User: The target is a signal transduction protein from a Thermoprotei archaeon.
Target sequence: MKLPVMVREVMTPTIVSVDASASVKDAANLMLEKGIGSVIVMEGEKPVGIMTERDILKRVVVKGLDPATTKVKEVMSSPLVTVKADTYIVDASRIMAEKNIRRLLVVEDSKAVGIVTEKDLLRALNSYLALGLKI
Starting binder, a 90-residue minibinder and the first baseline: DEEDEEDEEDIEELAEAKKELVDAFEEIIEALDDDDDGATSAARKLLEKAQKMYEKFYKRLKKFFSKEELEIFFAAIAAAILLLYLILSR

This is the structural model for those sequences.
């Protein structure tokens, strides 16, 4: 028996993205504009990776690279792991742990529909533990 | 009656242990926002509490809840423990 909560119920349901050939500076500006800590990296309509604020810090700033000339595809995190929107959060948690990753791209009908993070899953699981089994 | 008193004490212990578990998870979630060594230490303590709670209360839960309720509850705890493992590997 599985906990009846699906990834679509707990995910961030928007995709903010940049092209893989975009500069790190463009990705950072988009993160600031949207108030978010990561963006999806696309080649056409195909998601190929993710760029995070931590990636910028450790792979661009600390390395002394120029954000204006460094392309996102050179420093992004890949490969990008996906799950279907109707995946149970228990199964999504197992996938994250087994692959040692902290985010999953959520897809529906072959299109990216959201992002779910380890924190999203922890909050959802803890909310269930607090409210679900009544004593 | 003596049987009713034992069940009331068991229920109180389970409720307290569940509250302690939920509170500990909240502490971990808040500590993750800080991204410091405190989160790792708190996660280790929480994992120990979760393991003790499971071992101590597993058999007791059977007399109060259906098999379906226990399977769902156990699945949620197991998933949370797996995510705590990810935190501890940071």
């Amino acid at each position: 028996m599985k906990l009846p909560v699906m990834v679509r119920e707990v995910m961030t349901p928007t995709i903010v993205s940049v092209d893989a050939s975009a500069s790190v500076k463009d990705a950072a500006n988009l993160m600031l504009e949207k108030g978010i800590g990561s963006v999806i990296v696309m080649e056409g309509e195909k998601p190929v990776g993710i760029m995070t604020e931590r990636d910028i810090l450790k792979r661009v700033v600390v390395k002394g690279l120029d954000p204006a000339t460094t392309k996102v595809k050179e420093v992004m995190s890949s490969p990008l792991v996906t799950v279907k929107a109707d995946t149970y959060i228990v199964d999504a948690s197992r996938i994250m742990a087994e692959k040692n990753i902290r985010r999953l791209l959520v897809v529906e009908d072959s299109k990216a529909v959201g992002i779910v993070t380890e924190k999203d899953l922890l909050r959802a699981l803890n909310s269930y533990l607090a409210l679900g089994l009544k004593i | 009656d003596e049987e009713d008193e034992e069940d009331e004490e068991d229920i109180e212990e389970l409720a307290e242990a569940k509250k302690e578990l939920v509170d500990a998870f909240e502490e971990i979630i808040e500590a993750l926002d800080d991204d410091d060594d405190g989160a790792t230490s708190a996660a280790r303590k929480l994992l120990e509490k979760a393991q003790k709670m499971y071992e101590k209360f597993y058999k007791r839960l059977k007399k109060f809840f259906s098999k379906e309720e226990l399977e769902i509850f156990f699945a949620a705890i197991a998933a949370a423990i797996l995510l705590l493992y990810l935190i501890l590997s940071r």

Reply: Every structure and binding effect discussed here is computed, not measured, and may turn out to be wrong.

User: The first step pairs two mutations on the binder's helix 3, E69D and A76M. Glu69 only grazes the target's Leu133, while Ala76 sits against the target's Tyr128 and Leu129. Could this pair weaken the interaction with the target?

Reply: Unlikely; the prediction is that binding stays similar, so the starting design remains the baseline. Asp69 now hydrogen-bonds to the backbone of the target's Met1, and Met76 keeps both of its neighbours and reaches Leu125 as well. The contacts don't explain why these additions bring no predicted gain.

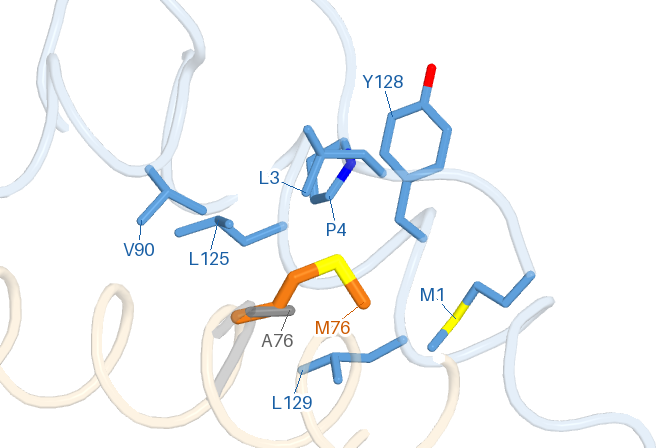
Close-up of A76M, with the old side chain in gray, the new one in orange and target residues including Leu125, Tyr128 and Leu129 in blue. Each close-up shows one of several predicted models, with close polar atoms joined by dashes; the text follows the consensus of the predictions, so the two can differ.

User: Next come F73Y and A80L, also on helix 3. Phe73 lies against the target's Leu129 and Leu133, and Ala80 has only a marginal contact with Leu125. How would you characterise their impact on the bound state?

Reply: The bound state is predicted to be stabilised, a plain improvement, and the baseline now carries Tyr73 and Leu80. Tyr73 still covers Leu129 and Leu133, adds Tyr128 and Gly132, and its side chain hydrogen-bonds to the backbone of Leu129. Leu80 makes only light contact with Leu122, Leu125 and Leu129. A likely reason is that tyrosine keeps the aromatic ring and adds a polar hydroxyl, but the two mutations were not separated.

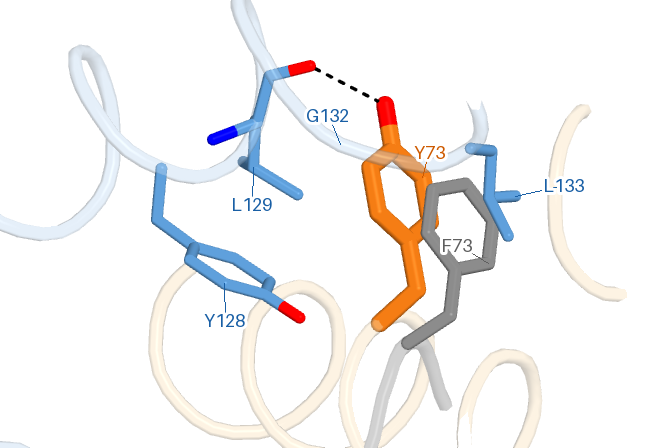
Close-up of F73Y beside the target's Tyr128, Leu129, Gly132 and Leu133.

User: The following step combines E26R on helix 1 with L83P on helix 3. Glu26 has no lasting contact with the target in this baseline, whereas Leu83 nestles against Ser93, Leu121 and Leu122. Should I expect a boost in binding?

Reply: No, expect a large decline, according to the prediction; the baseline is unchanged. Arg26 just brushes the target's Asn126, and Pro83 meets Ala97 in place of leucine's three partners. Proline fits poorly inside a helix, which probably disturbs this one, though E26R could contribute.

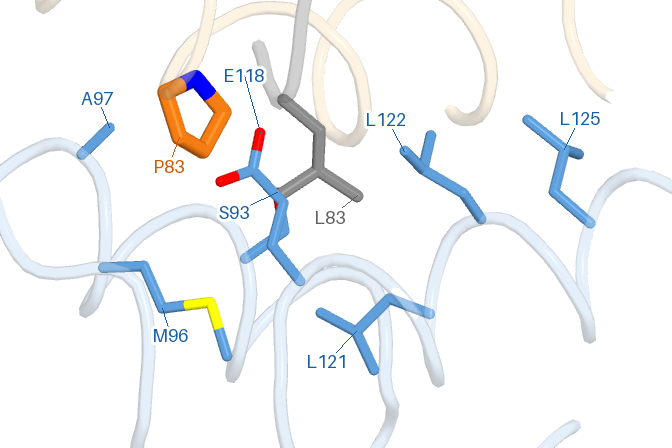
Close-up of L83P, with the target's Ser93, Ala97, Leu121 and Leu122 among the residues drawn.

User: Now I11M on helix 1 and A79S on helix 3. Ile11 rests on the target's Ile135, and Ala79 fits against Val90 and Leu125. Is complex formation favoured or disfavoured?

Reply: Neither; formation is predicted to be about as likely as before, and the baseline stays put. Met11 still covers Ile135, while Ser79 has only light contact with Val90, Ser93 and Leu125. The similar result probably reflects how modest both changes are: one greasy side chain for another, and one small residue for another.

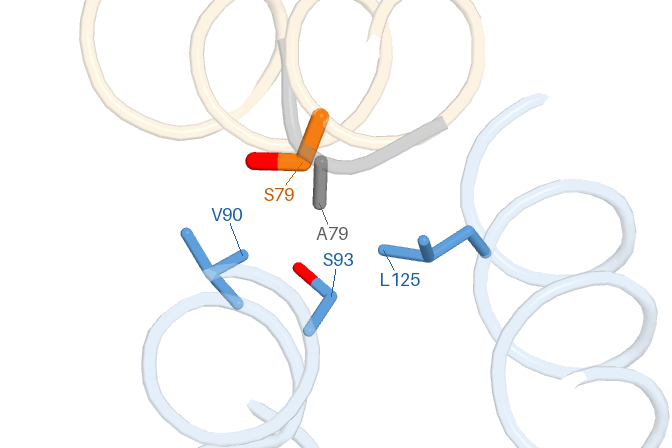
Close-up of A79S near the target's Val90, Ser93 and Leu125.

User: K18Q and D35G come together next. Lys18, on helix 1, hydrogen-bonds to the backbone of the target's Gly132 and Leu133. Asp35, in the loop after that helix, forms a salt bridge with the target's Arg54. Could the pair weaken the interaction?

Reply: Yes, it likely weakens it, by a plain margin in the predictions, and neither mutation is kept. Gln18 has only glancing contact with Ala130, Leu133 and Leu129, and Gly35 has no lasting contact at all. The probable cause is lost polar bonding, since glycine has no charge to offer Arg54 and glutamine lacks lysine's. Which loss matters more is unknown.

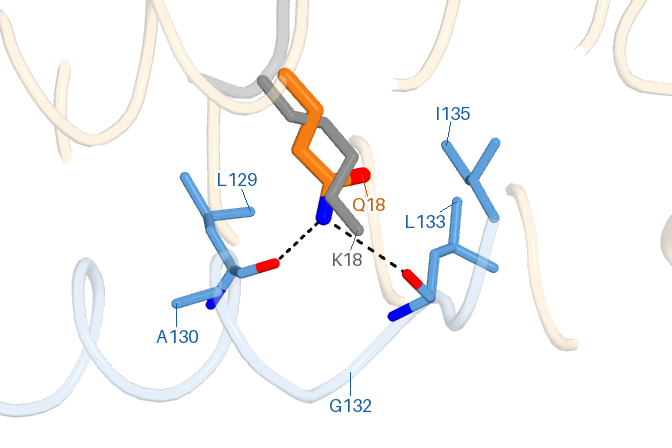
Close-up of K18Q around the target's Ala130, Gly132 and Leu133.

User: Two more on helix 3: I77Y and L86V. Ile77 touches the target's Leu129. Leu86 covers Met96, Asn100 and Arg102, and its backbone hydrogen-bonds to Arg102. How would you characterise the impact on the bound state?

Reply: The bound state is predicted to be strongly stabilised, so Tyr77 and Val86 join Tyr73 and Leu80 in the baseline. The contacts don't explain the size of this gain. Tyr77 only skims Leu129, and Val86 swaps its former partners for Ala97. Elsewhere Lys18 shifts, its side chain now bonding to the backbone of Ala130 and lying along Ala130 and Ile135. Credit belongs to the pair, not to either mutation.

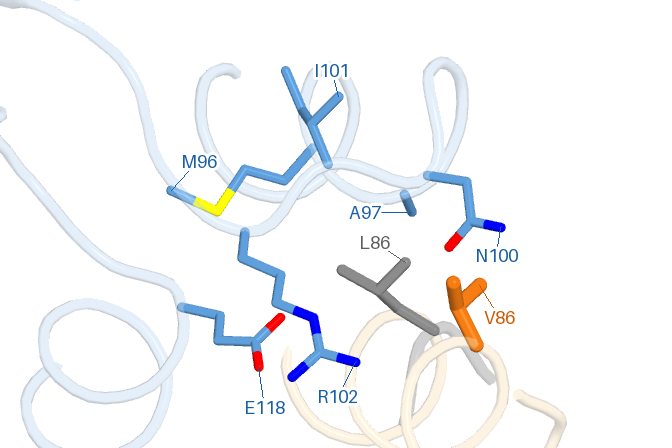
Close-up of L86V, with the target's Met96, Ala97, Asn100 and Arg102 among the residues drawn.

User: Y73G and V86A trim the same helix. Tyr73 covers the target's Tyr128, Leu129 and Leu133 and bonds to the backbone of Leu129; Val86 sits on Ala97. Should I expect a boost?

Reply: No, expect no real change in predicted binding; the baseline keeps Tyr73 and Val86. Gly73 retains only faint contact with Tyr128 and Leu129, while Ala86 still meets Ala97. New contacts may compensate: the binder's Leu21 reaches Leu129, and its Glu26 forms a salt bridge with the target's Arg123. So the tyrosine's contacts look useful without being strictly required.

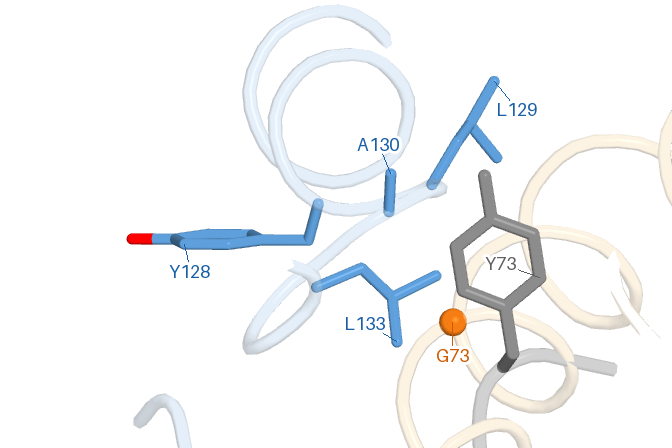
Close-up of Y73G beside the target's Tyr128, Leu129 and Leu133.

User: D35G returns, this time with F65Y. In the present baseline Asp35 is only loosely in touch with the target's Arg54. Phe65, in the loop before helix 3, presses on Leu133, Lys134 and Ile135. Is complex formation favoured or disfavoured?

Reply: Disfavoured, by a plain margin in the predictions, and the baseline holds. Gly35 again has no lasting contact. Tyr65 bonds to the backbone of Lys134 and stays against that residue, but gives up Leu133 and Ile135. The added hydroxyl may suit this greasy patch less well than plain phenylalanine, although D35G could share the blame.

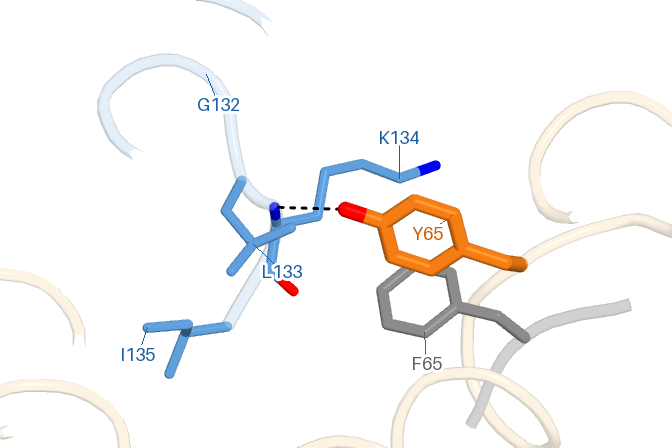
Close-up of F65Y at the target's Leu133, Lys134 and Ile135.

User: A79S also comes back, now alongside A15V on helix 1. Ala15 barely reaches the target's Ile135, and Ala79 lies against Val90 and Leu125. Could these weaken the interaction?

Reply: Unlikely; binding is predicted to stay similar, and the baseline does not move. Val15 now sits firmly on Ile135, but the binder's Ile11 lets go of that same residue. Ser79 keeps Leu125 and loses Val90. The trade at Ile135, one greasy contact for another, may be why little changes.

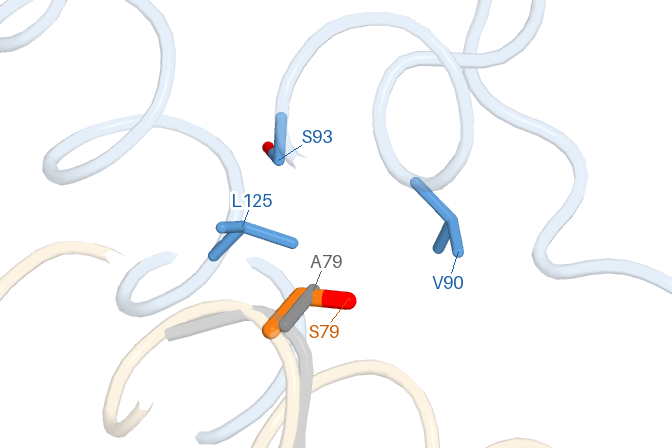
Close-up of A79S in the second pairing, near the target's Val90, Ser93 and Leu125.

User: K18V on helix 1 is joined by L82R on helix 3. Lys18 bonds to the backbone of the target's Ala130 and lies along Ala130 and Ile135; Leu82 covers Arg94 and Ala97. How would you characterise the impact on the bound state?

Reply: The bound state is predicted to be destabilised, plainly so, and the baseline remains. Val18 settles on Leu133 but has no polar group to replace lysine's hydrogen bond, a likely part of the loss. Arg82 keeps Ala97 and gains a salt bridge with the target's Glu98, yet leaves Arg94. The shares of the two mutations can't be told apart.

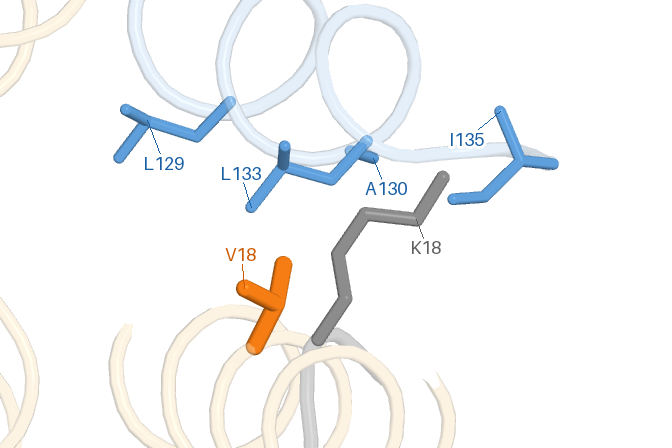
Close-up of K18V, with the target's Ala130, Leu133 and Ile135 among the residues drawn.

User: Next are neighbours on helix 3, I72V and Y73K. Ile72 fills in against the target's Met1, Leu3 and Tyr128. Tyr73 holds Tyr128, Leu129 and Leu133, with its bond to the Leu129 backbone. Should I expect a boost?

Reply: No, expect a large decline in predicted binding; both residues stay as they are in the baseline. Val72 keeps only Met1, and Lys73 only Leu133. The likely problem is a charged, non-aromatic side chain on a mostly greasy surface, together with a smaller residue next door, but the step doesn't divide the damage between them.

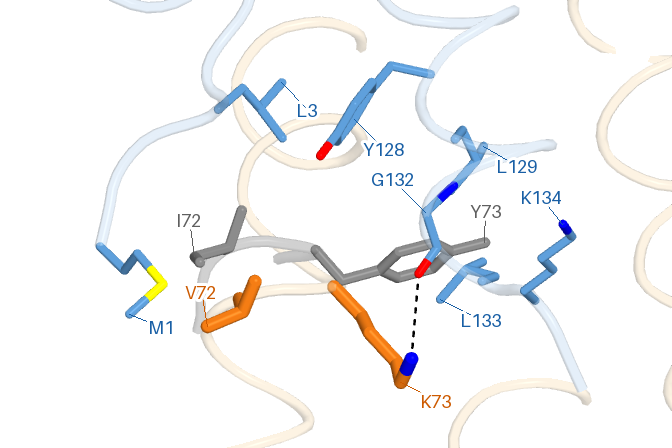
Close-up of I72V and Y73K, with the target's Met1, Leu3, Tyr128, Leu129 and Leu133 among the residues drawn.

User: I11F on helix 1 and A75I on helix 3 both add bulk. Ile11 leans on the target's Ile135, and Ala75 is at the fringe of Val90. Is complex formation favoured or disfavoured?

Reply: Neither; predicted formation is essentially unaffected, and the baseline is retained. Phe11 still covers Ile135. Ile75 gains Met1 and Val90, while the binder's Ile72 loses Leu3. Position 11 probably needs only a greasy side chain, as methionine there also came in a step with a similar result.

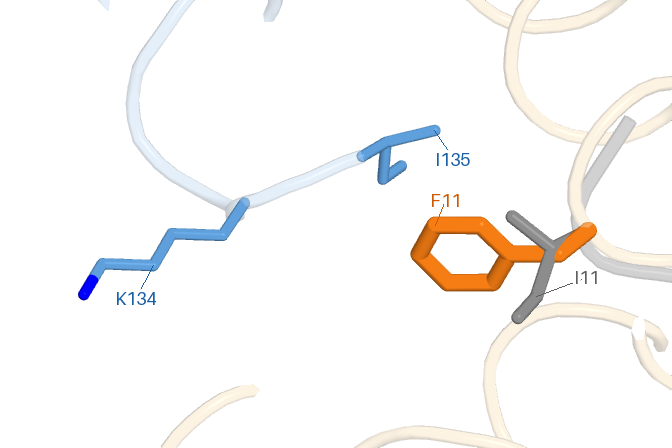
Close-up of I11F against the target's Lys134 and Ile135.

User: K18E is paired with R90H, near the binder's C-terminus. Lys18 has its bond to the Ala130 backbone. Arg90 hydrogen-bonds to the target's Asn100, forms a salt bridge with Glu118 and lies on Arg102, despite the like charges there. Could this weaken the interaction?

Reply: Yes, it likely weakens it, plainly in the predictions, and the baseline stands. Glu18 rests on Leu133 without the hydrogen bond. His90 touches Asn100, Ile101 and Arg102, its side chain bonding to the backbone of Asn100 and its own backbone to Arg54, but the salt bridge with Glu118 is gone. Losing those two polar links is the probable reason, in unknown proportion.

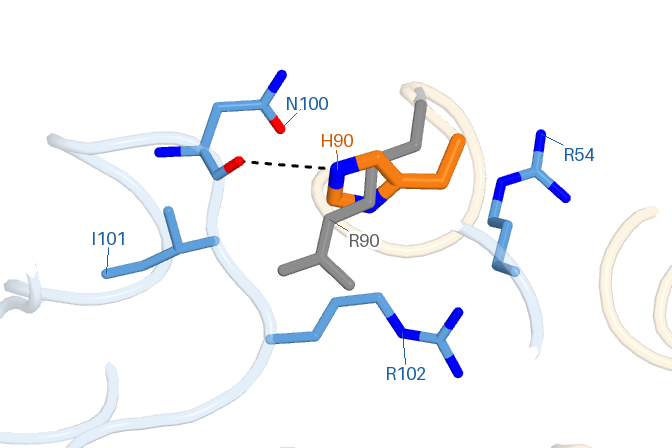
Close-up of R90H near the target's Arg54, Asn100, Ile101 and Arg102, with the old binder laid onto the new pose.

User: Back on helix 1, F25Y and L32E. Phe25 sits on the target's Asn126 and Leu129, while Leu32 has a slight contact with Leu122. How would you characterise the impact on the bound state?

Reply: The bound state is predicted to be strongly destabilised, so the baseline keeps Phe25 and Leu32. The model doesn't settle on a reliable placement for this variant, which leaves no new contacts to interpret. One plausible reason is that Glu32 puts a charge near greasy Leu122, but F25Y was not tested apart from it.

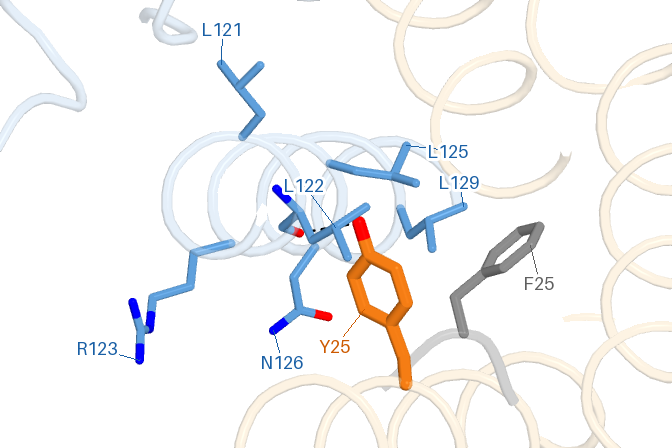
Close-up of F25Y, with the target's Asn126 and Leu129 among the residues drawn.

User: Now Y73M with A76M on helix 3. Tyr73 has the contacts already described, including the bond to the Leu129 backbone, and Ala76 lies on the target's Tyr128. Should I expect a boost?

Reply: No, expect a large predicted decline; the baseline is unaltered. Met73 keeps only Leu133, while Met76 touches Leu3, Tyr128 and Leu129. Methionine has neither the ring nor the hydroxyl of tyrosine, which may contribute. That can't be the whole story, because glycine at 73 came with little change, and A76M was tolerated earlier beside a different partner in the starting design.

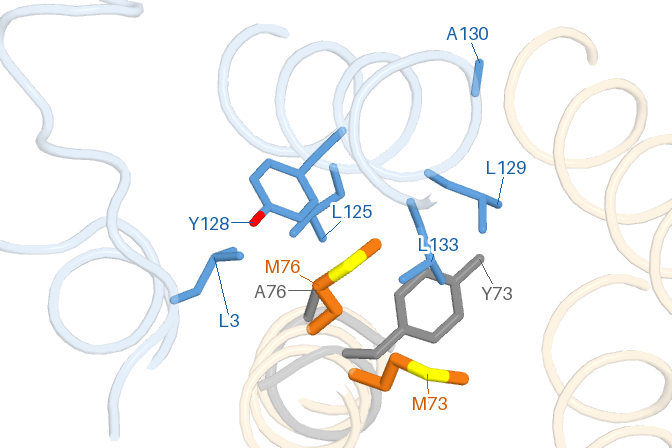
Close-up of Y73M and A76M, with the target's Leu3, Tyr128, Leu129 and Leu133 among the residues drawn.

User: E30D on helix 1 comes with L82F on helix 3. Glu30 forms a salt bridge with the target's Arg123, and Leu82 covers Arg94 and Ala97. Is complex formation favoured or disfavoured?

Reply: Disfavoured, by a plain margin in the predictions, and the baseline persists. Asp30 preserves the salt bridge. Phe82 keeps Ala97 but loses Arg94, and the binder's Arg90 comes away from Arg102. The bulkier ring may fit less well than leucine, though the shorter Asp30 isn't ruled out.

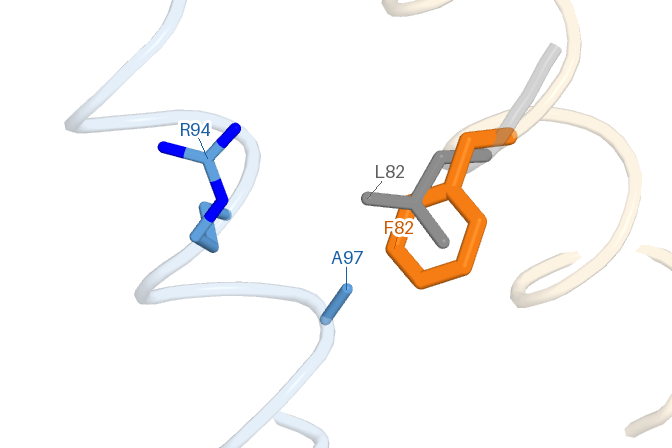
Close-up of L82F beside the target's Arg94 and Ala97.

User: D35Q in the loop and L70S on helix 3 come next. Asp35 is loosely in touch with the target's Arg54, and Leu70 with Leu133. Could they weaken the interaction?

Reply: Yes, the pair likely weakens it, plainly in the predictions, and the baseline carries on. Neither Gln35 nor Ser70 has a lasting contact with the target. Glutamine gives up the negative charge that suits Arg54, and serine the greasy surface that suits Leu133; either could be responsible.

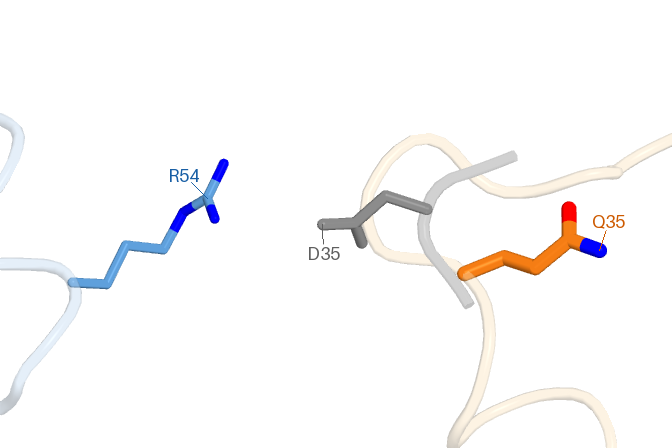
Close-up of D35Q near the target's Arg54.

User: Then I29H and D33E, both on helix 1. Ile29 rests on the target's Leu122, and Asp33 forms a salt bridge with Lys119. How would you characterise the impact on the bound state?

Reply: The bound state is predicted to be strongly destabilised, and the baseline is kept. Again the model offers no trustworthy placement, so new contacts can't be read. Histidine is more polar than isoleucine, a poorer match for Leu122, whereas Glu33 retains the negative charge. That makes I29H the likelier culprit, but this is only an inference.

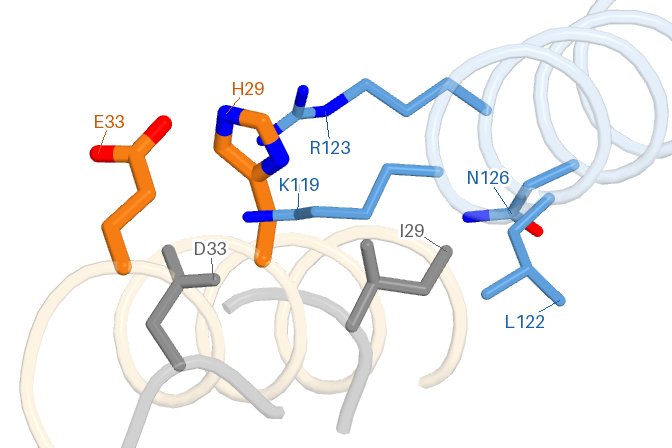
Close-up of I29H and D33E near the target's Lys119 and Leu122, with the variant laid onto the earlier design's pose.

User: Which design comes out best overall?

Reply: The baseline carrying F73Y, I77Y, A80L and L86V. It is predicted to bind far better than the starting design, with a confidently modelled interface.
Best design: DEEDEEDEEDIEELAEAKKELVDAFEEIIEALDDDDDGATSAARKLLEKAQKMYEKFYKRLKKFFSKEELEIYFAAYAALILLLYVILSR

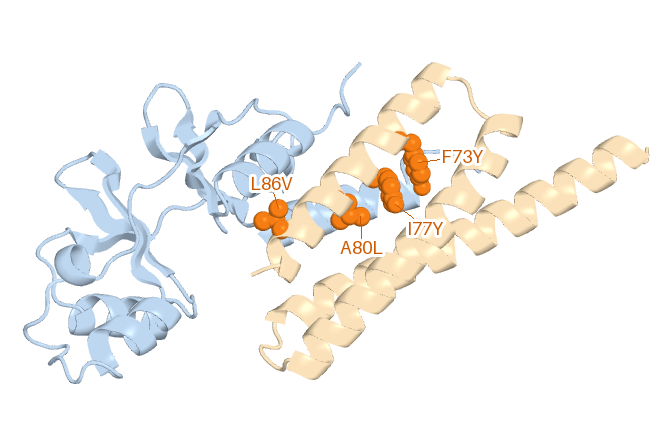
The whole complex, with the target in pale blue, the binder in pale orange and the side chains that differ from the start as orange spheres.

User: So what does this target want from a binder?

Reply: The predictions favor two helices with greasy faces, framed by well-placed charges. On helix 3, Ile72, Tyr73, Ala76, Ala79, Leu80, Leu82 and Leu83 cover the target's greasy surface, from Met1 and Leu3 to Leu122, Leu125, Tyr128 and Leu129. Keep leucine at 82, since steps with arginine or phenylalanine there both fared worse, and avoid proline at 83. Tyrosine is the best choice seen at 73. Lysine and methionine there came in steps with large losses, yet glycine was tolerated, so its role isn't settled. Small residues suit 79, where serine twice changed little.

On helix 1, position 11 needs something greasy for Ile135, and isoleucine, methionine and phenylalanine all seem to serve. Phe25 and Ile29 are best left greasy, though each was changed only alongside another residue. Phe65, in the loop, looks better without a hydroxyl.

For the polar positions, keep Lys18, whose side chain bonds to the target's backbone; glutamine, valine and glutamate all appeared in weaker designs. Keep negative charge at 30, 33 and 35, facing Arg123, Lys119 and Arg54, and Arg90 near Glu118. Every step that changed Asp35 fared worse, but always with a second mutation, so that lesson, like most here, remains a strong hint, not proof.